Student: What is the target, and where does the binder sit?

Tutor: It is a protein from Shewanella with a cro/C1-type helix-turn-helix domain. The site is mostly helical, including the stretch from Glu62 to Asp74 and another around Glu100. Every structure and binding effect we discuss is a computational prediction, with no measurement behind it.

Student: The target sequence is MSNDVLKNIESLESQLLDSLKQLNEVKSELNRSLYKAKYQSLYEISNTAELGKLLSEFRAKERIEVSDIALHSDASRGTITRVLDDPKGTSIATVISVVEALGGKLCIVK

The starting binder, a nanobody, is DVQLVESGGGLVQPGGSLRLSCAASESIIHIKYLAWYRQGPGEQRELVAVIDSEGRTNYADSVKGRFTISRDNAKNMVYLLMSNLRPEDTAVYYCNRSAAGPWGQGTQVTVSS

The two are predicted to dock like this:
């Protein structure tokens, strides 16, 4: 009898943990949807590597040639390749021009 | 969003000249980059020329010395003057502020005898 009660408690605890995980997943999805509704195509980045990854995804989705970005930005192909990997160490002016060449905009939200 | 509408395309003989126009729906003075792209039959779209807000220009190698991009901020216009046209310049030409969509209808340029 006490062993059965303990197993029931453990089962309920497992179910609560699963429910909390599902709730957190739903809350995360809702927050992303609210951001998209408020800021249409707004992307949050926490560091330069995340920016590089995002820009690479934009280029791949639109099938944009690196040479076109280079011409648009008046920068070398090597510079564009570094920005698309991780713009760490690249001037902010160059980073902004690459973002704009890919149809994006850098924004500050307070 | 600014809308950009291309015009001025047509049929022209090899060696001829043509000027394309791009009319903007709002002021372009704050738009850093404006560019012309083209897409030939069965080909990928390619950048032809770009001009920045300070008037600096850059061109694809295939058109250097033959094409000139310009902008008129007072008229909200971007132009592409095409000289010494060749059959390989046959394409739909697009005006855009970036390499990404959306794209307008474009204007057809056909170079043939």
């Amino acid at each position: 009898m006490s062993n059965d009660v303990l197993k029931n408690i453990e089962s309920l605890e497992s179910q609560l943990l699963d429910s909390l995980k599902q709730l957190n997943e739903v809350k995360s999805e809702l927050n992303r949807s609210l951001y998209k509704a408020k800021y249409q195509s707004l992307y949050e980045i926490s560091n330069t590597a995340e920016l590089g990854k995002l820009l690479s995804e934009f280029r791949a989705k639109e099938r944009i040639e690196v040479s076109d970005i280079a011409l648009h930005s008046d920068a070398s192909r090597g510079t564009i390749t570094r920005v698309l990997d991780d713009p760490k160490g690249t001037s902010i002016a160059t980073v902004i021009s690459v973002v704009e060449a890919l149809g994006g905009k850098l924004c500050i939200v307070k | 969003d600014v809308q950009l509408v291309e015009s001025g395309g047509g049929l022209v003989q090899p060696g001829g000249s043509l000027r394309l126009s791009c009319a903007a729906s709002e002021s372009i003075i704050h738009i850093k980059y404006l560019a012309w792209y083209r897409q030939g039959p069965g080909e990928q779209r390619e950048l032809v020329a770009v001009i920045d807000s300070e008037g600096r220009t850059n061109y694809a190698d295939s058109v250097k010395g033959r094409f000139t991009i310009s902008r008129d901020n007072a008229k909200n216009m971007v132009y592409l003057l095409m000289s010494n046209l060749r059959p390989e310049d046959t394409a739909v030409y697009y005006c855009n502020r970036s390499a990404a969509g959306p794209w307008g209808q474009g204007t057809q340029v056909t170079v043939s005898s």

Numbering runs sequentially along each chain, without an antibody scheme. We compare each candidate with the reference, the best design so far. What about methionine in place of Ala99, in CDR3?

Tutor: Ala99 rests against target Ile64 and forms a backbone-to-backbone hydrogen bond with target Ala101. The mutation is predicted to be neutral. Methionine keeps both and reaches target Asp68, Ile69 and His72, but its flexibility may offset the added contact.

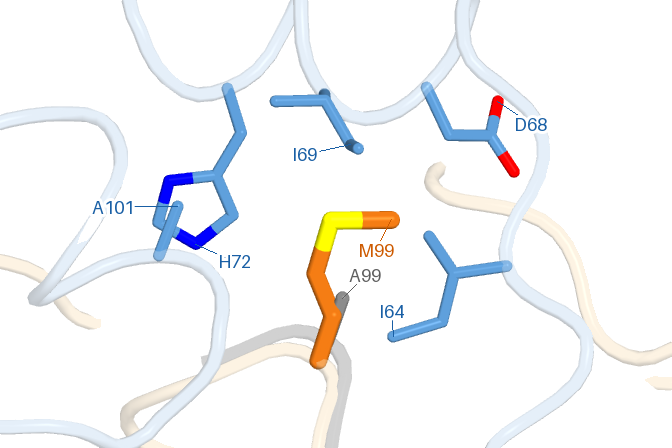
Methionine in place of Ala99 near target Ile64, Ile69 and His72, with the old side chain gray, the new one orange and target residues blue. In every panel, a dashed line is a polar contact in that particular model; the text goes by what most predictions agree on, which may be fewer bonds.

Student: And glycine in place of Tyr59, in CDR2?

Tutor: Tyr59 only grazes target Leu71. Predicted binding is about the same. Glycine grazes it too, although neighboring binder Asn58 loses its hydrogen bonds to target Leu71 and Asp74.

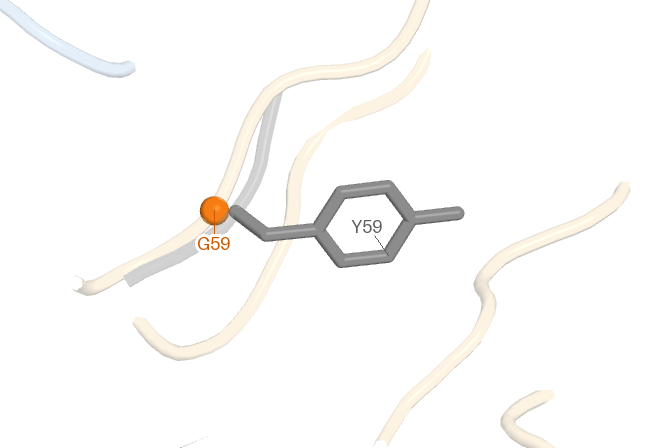
Glycine in place of Tyr59, with no target residue close enough to draw.

Student: What about tryptophan in place of Tyr59?

Tutor: From the same marginal contact with target Leu71, this is also predicted to be neutral. The larger ring gains nothing, suggesting that this side chain lies outside the working interface.

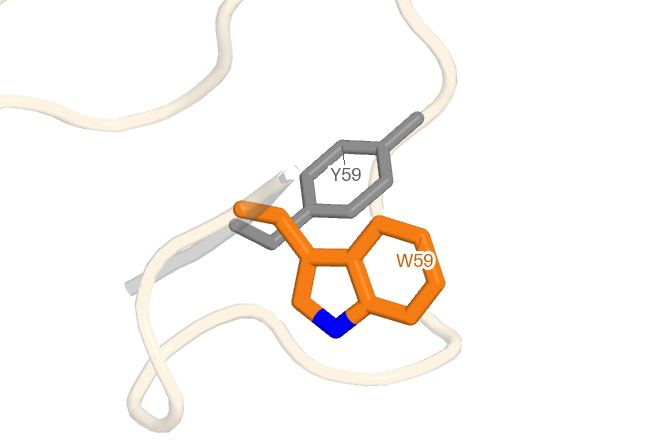
Tryptophan in place of Tyr59, with no target residue within drawing range.

Student: How does tyrosine in place of Gly101 fare?

Tutor: This CDR3 glycine just brushes target Glu62. The candidate is a poorer predicted binder. Tyrosine lies against target Gly103 and hydrogen-bonds to its backbone, and binder Lys32 and Tyr33 meet target Glu100. However, binder Ala99 loses its backbone bond to target Ala101, so accommodating the ring probably disturbs the loop.

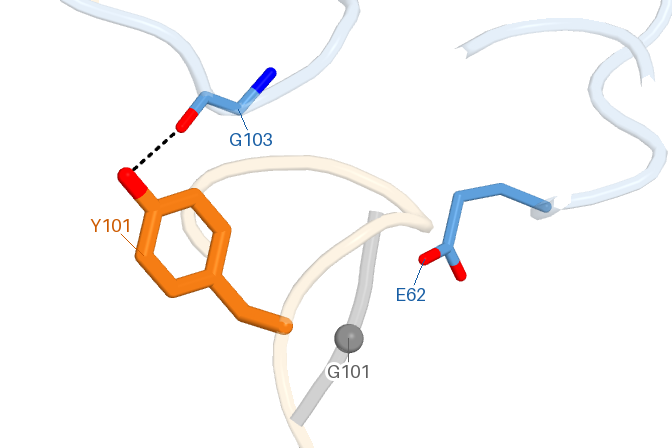
Tyrosine in place of Gly101, with target Glu62 and Gly103.

Student: And proline in place of Ala100?

Tutor: Binder Ala100, also in CDR3, sits against target Glu62. Proline is predicted to destabilize the complex greatly. No reliable pose emerges, but its ring may restrict the backbone beside the bond made by binder Ala99.

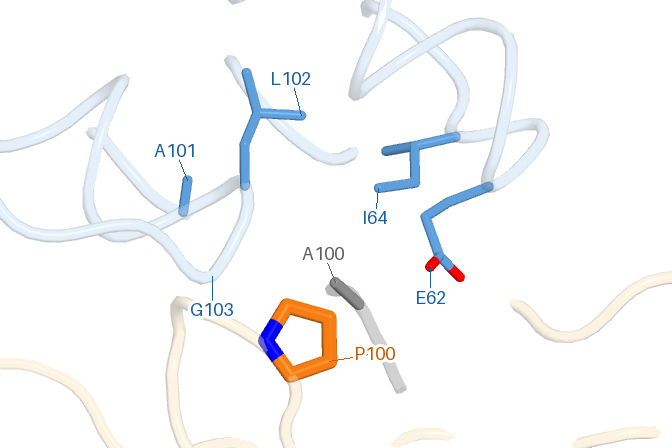
Proline in place of Ala100, overlaid on the earlier design's pose, with target Glu62, Ile64 and Ala101.

Student: What about phenylalanine in place of Ala100?

Tutor: It replaces the same small contact with target Glu62 and is predicted to be strongly deleterious. Again the pose is too uncertain to read. Together, these candidates suggest a tight spot that tolerates neither bulk nor a constrained backbone.

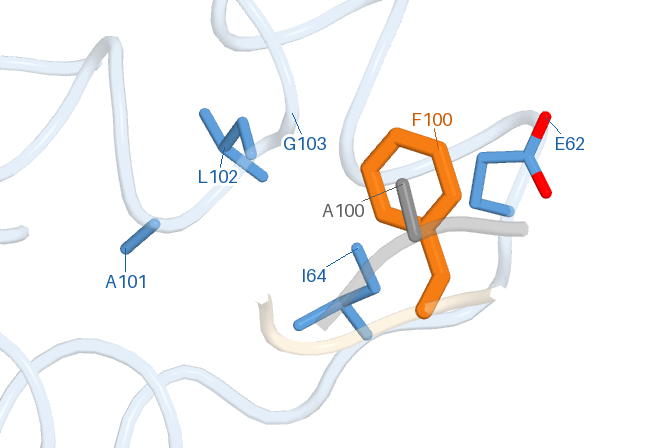
Phenylalanine in place of Ala100, with target Glu62, Ile64 and Ala101.

Student: What does arginine in place of Asn58 do?

Tutor: Asn58, in CDR2, touches target Leu71 and hydrogen-bonds to its backbone and to target Asp74. The candidate is a better predicted binder and becomes the reference. Arginine bonds to the backbones of both Leu71 and His72 and lies against Asp74, though binder Val50 loses contact with His72. Its long, positive side chain plausibly suits the exposed carbonyls at this helix end, with an acidic residue nearby.

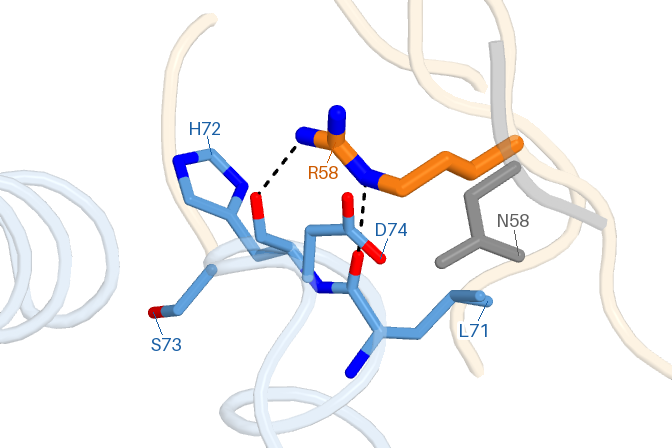
Arginine in place of Asn58, with target Leu71, His72 and Asp74.

Student: And arginine in place of Ser98?

Tutor: This CDR3 serine lightly touches target His72, Glu100, Ala101 and Gly103. The mutation is predicted to destabilize the complex. Arginine settles against Gly103 and the pose shifts. Binder Tyr37 gains a hydrogen bond to His72 and Val50 meets target Leu71, but binder Arg58 and Leu47 lose their hold on His72, and Leu47 its backbone bond to target Asp68. The bulk probably displaces better contacts than it creates.

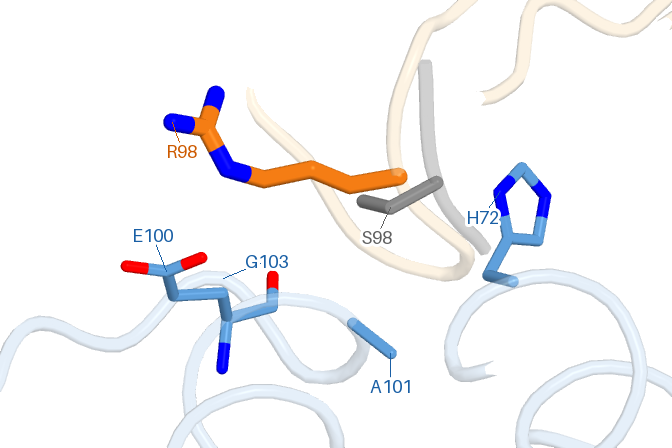
Arginine in place of Ser98, with the old binder overlaid on the new pose, near target His72, Glu100, Ala101 and Gly103.

Student: What about leucine in place of Ala99?

Tutor: Alanine has its contact with target Ile64 and its backbone bond to target Ala101. Leucine is predicted to be beneficial and is carried forward with Arg58. It keeps the bond and nestles among target Ile64, Asp68, Ile69, His72 and Ala101. Methionine reached nearly the same residues, in an earlier reference, so leucine's advantage may be a less flexible shape that fits this largely hydrophobic pocket.

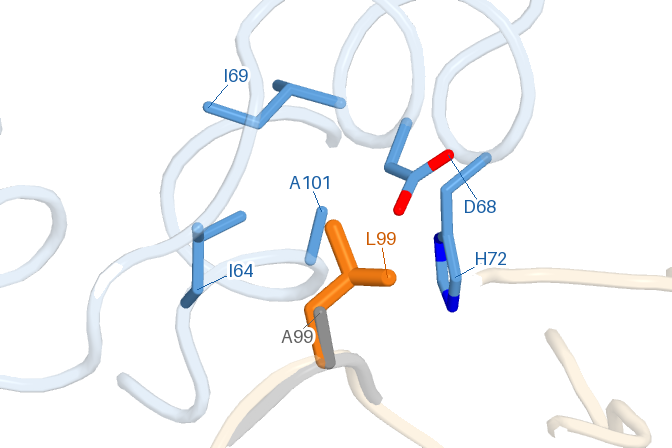
Leucine in place of Ala99, with the old binder overlaid on the new pose, among target Ile64, Asp68, Ile69, His72 and Ala101.

Student: How about proline in place of Gly101?

Tutor: In this reference, the glycine skims target Tyr35 and Glu62. Proline is predicted to be neutral. It presses against both, while binder Ala100 loses contact with Glu62, so the gain and loss may cancel.

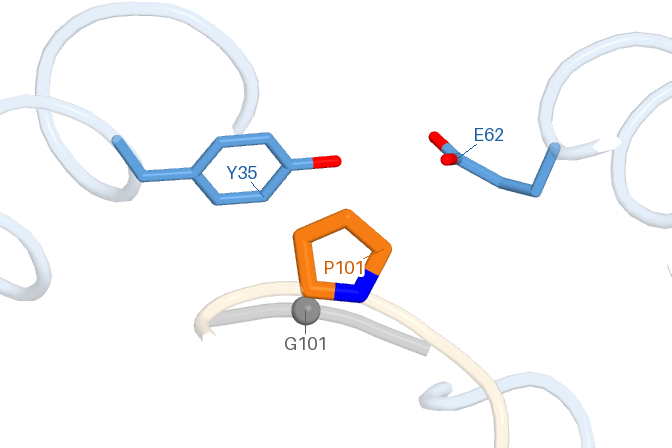
Proline in place of Gly101, with target Tyr35 and Glu62.

Student: And isoleucine in place of Gly101?

Tutor: Starting from those same faint contacts, we get a poorer predicted binder. Isoleucine touches target Glu62 and bonds to it through its own backbone, which does not explain the decline. Given the tyrosine and proline results, this position may accept only compact residues.

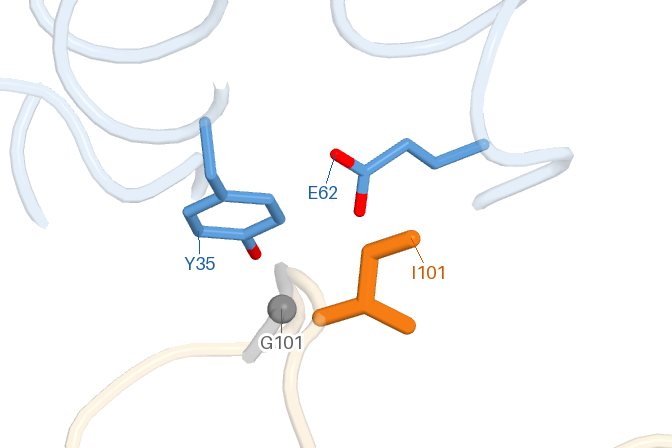
Isoleucine in place of Gly101, with target Tyr35 and Glu62.

Student: What happens with methionine in place of Pro102?

Tutor: Pro102, in CDR3, lies against target Arg32 and Tyr35. The mutation is predicted to be deleterious. Methionine retains only Tyr35, and the loop probably misses proline's rigidity as well.

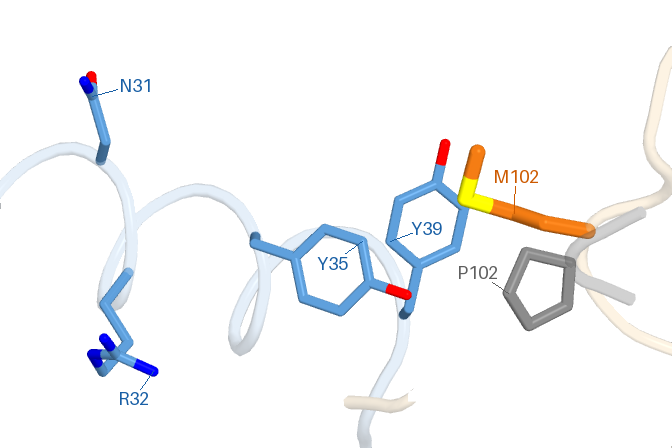
Methionine in place of Pro102, with target Arg32 and Tyr35.

Student: And tyrosine in place of Leu99?

Tutor: Leucine fills the pocket between target Ile64 and His72. Tyrosine makes a far poorer predicted binder. There is no trustworthy pose to inspect, but the rigid ring is probably too large for the space.

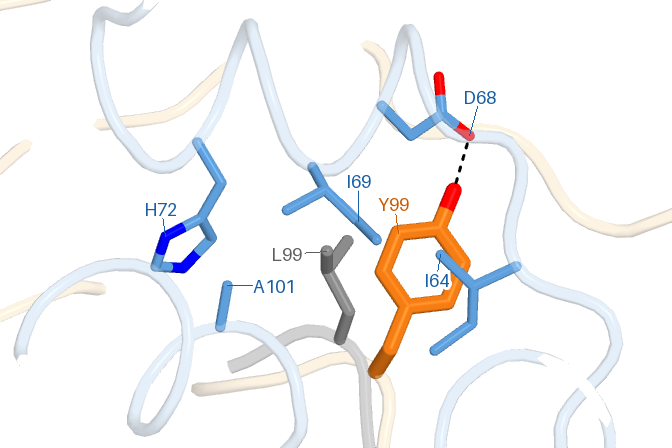
Tyrosine in place of Leu99, with target Ile64, Ile69 and His72.

Student: What about valine in place of Leu99?

Tutor: Leucine's neighbors in that pocket include target Ile69 and Ala101. Valine is predicted to destabilize the complex severely. It keeps the backbone bond and reaches target Leu102, but no longer nestles against Ile69 or Ala101. Binder Lys32 gains a hydrogen bond to target Ser97, while binder Leu47 loses its bond to target Asp68. Since the smaller alanine is tolerated, branching so close to the backbone may be the problem.

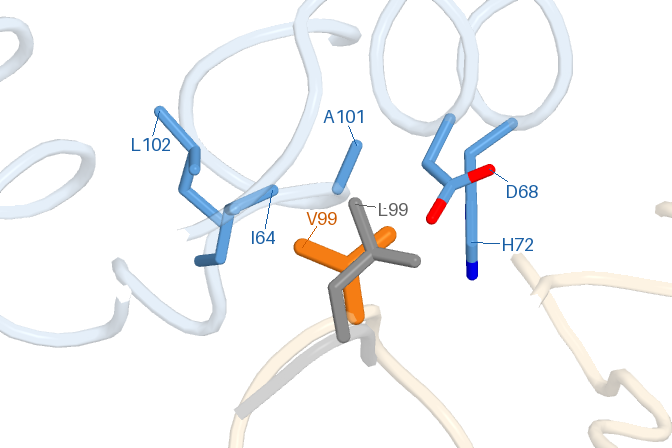
Valine in place of Leu99, with the old binder overlaid on the new pose, near target Ile64, His72 and Leu102.

Student: How does asparagine in place of Arg58 fare?

Tutor: Arginine bonds to the backbones of target Leu71 and His72. The reversal is predicted to be deleterious. Asparagine regains its bond to target Asp74 but gives up His72, supporting the idea that arginine's reach and charge matter with Leu99 present too.

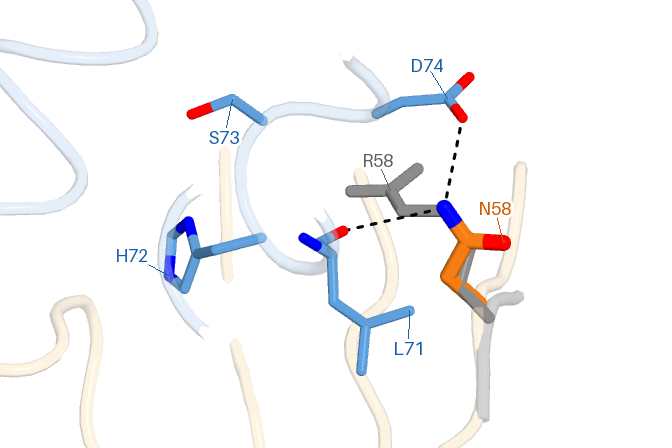
Asparagine in place of Arg58, with target Leu71, His72 and Asp74.

Student: And arginine in place of Tyr33, in CDR1?

Tutor: Tyr33 leans on target His72. Arginine is predicted to stabilize the complex and joins Arg58 and Leu99 in the reference. It keeps the His72 contact and adds a salt bridge to target Glu100, a charge pairing that likely explains the gain.

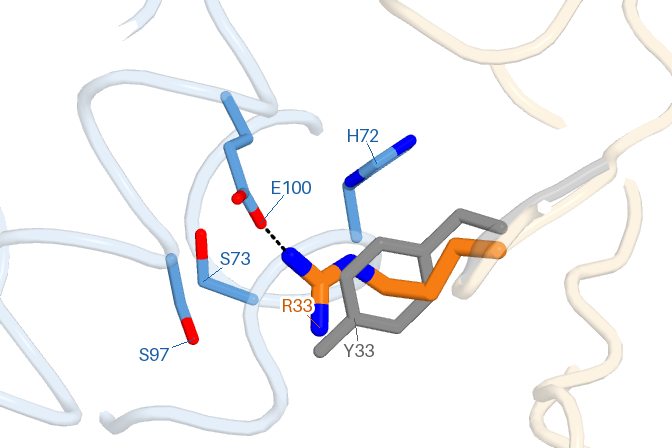
Arginine in place of Tyr33, with target His72 and Glu100.

Student: What about lysine in place of Arg56?

Tutor: This CDR2 arginine has no lasting contact with the target. The mutation is predicted to be neutral, so Arg56 stays. Lysine makes no lasting contact either and preserves the charge, which may be why little changes.

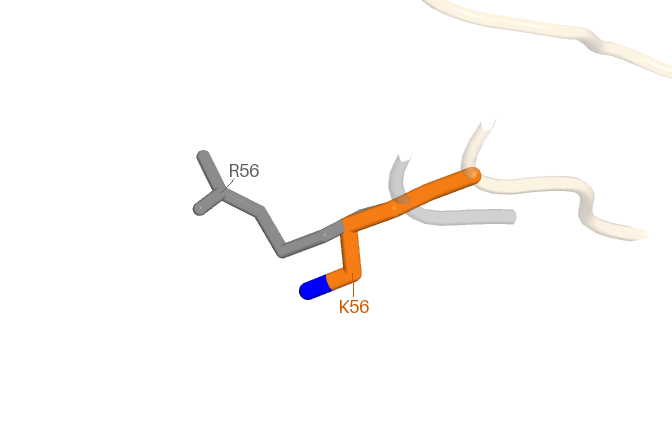
Lysine in place of Arg56, with no target residue near enough to show.

Student: Which design is best overall?

Tutor: The one with Arg33, Arg58 and Leu99, a far better predicted binder than the start, with a confidently modelled interface. Its sequence is DVQLVESGGGLVQPGGSLRLSCAASESIIHIKRLAWYRQGPGEQRELVAVIDSEGRTRYADSVKGRFTISRDNAKNMVYLLMSNLRPEDTAVYYCNRSLAGPWGQGTQVTVSS

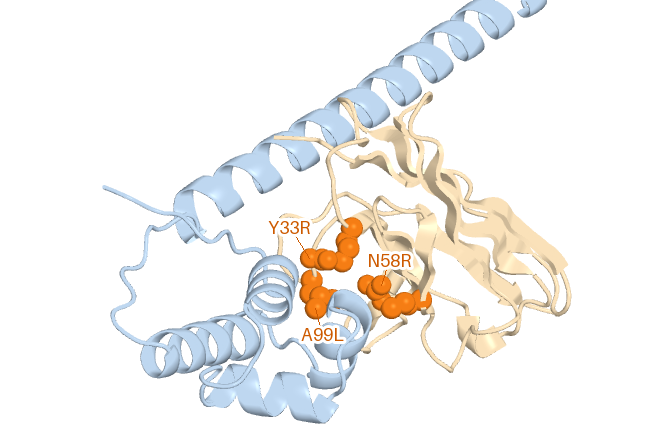
The whole final complex, with the target pale blue, the binder pale orange and side chains that differ from the start as orange spheres.

Student: So what does this target want from a binder?

Tutor: The predictions favor leucine at binder position 99, filling the pocket around target Ile64, Ile69 and His72 while its backbone pairs with target Ala101. They favor arginine at 58 for the backbone of target Leu71 and His72, and at 33 for target Glu100, which binder Lys32 also pairs with. Framework Leu47 covers target Asp68, Leu71 and His72, and binder Pro102 rests on target Tyr35.

Elsewhere in CDR3 they favor compact residues: serine at 98, alanine at 100, and glycine or proline at 101. Binder positions 56 and 59 seem indifferent to the mutations tried. The choices to avoid are bulk at 98, 100 or 101, proline at 100, tyrosine or valine at 99, and methionine at 102.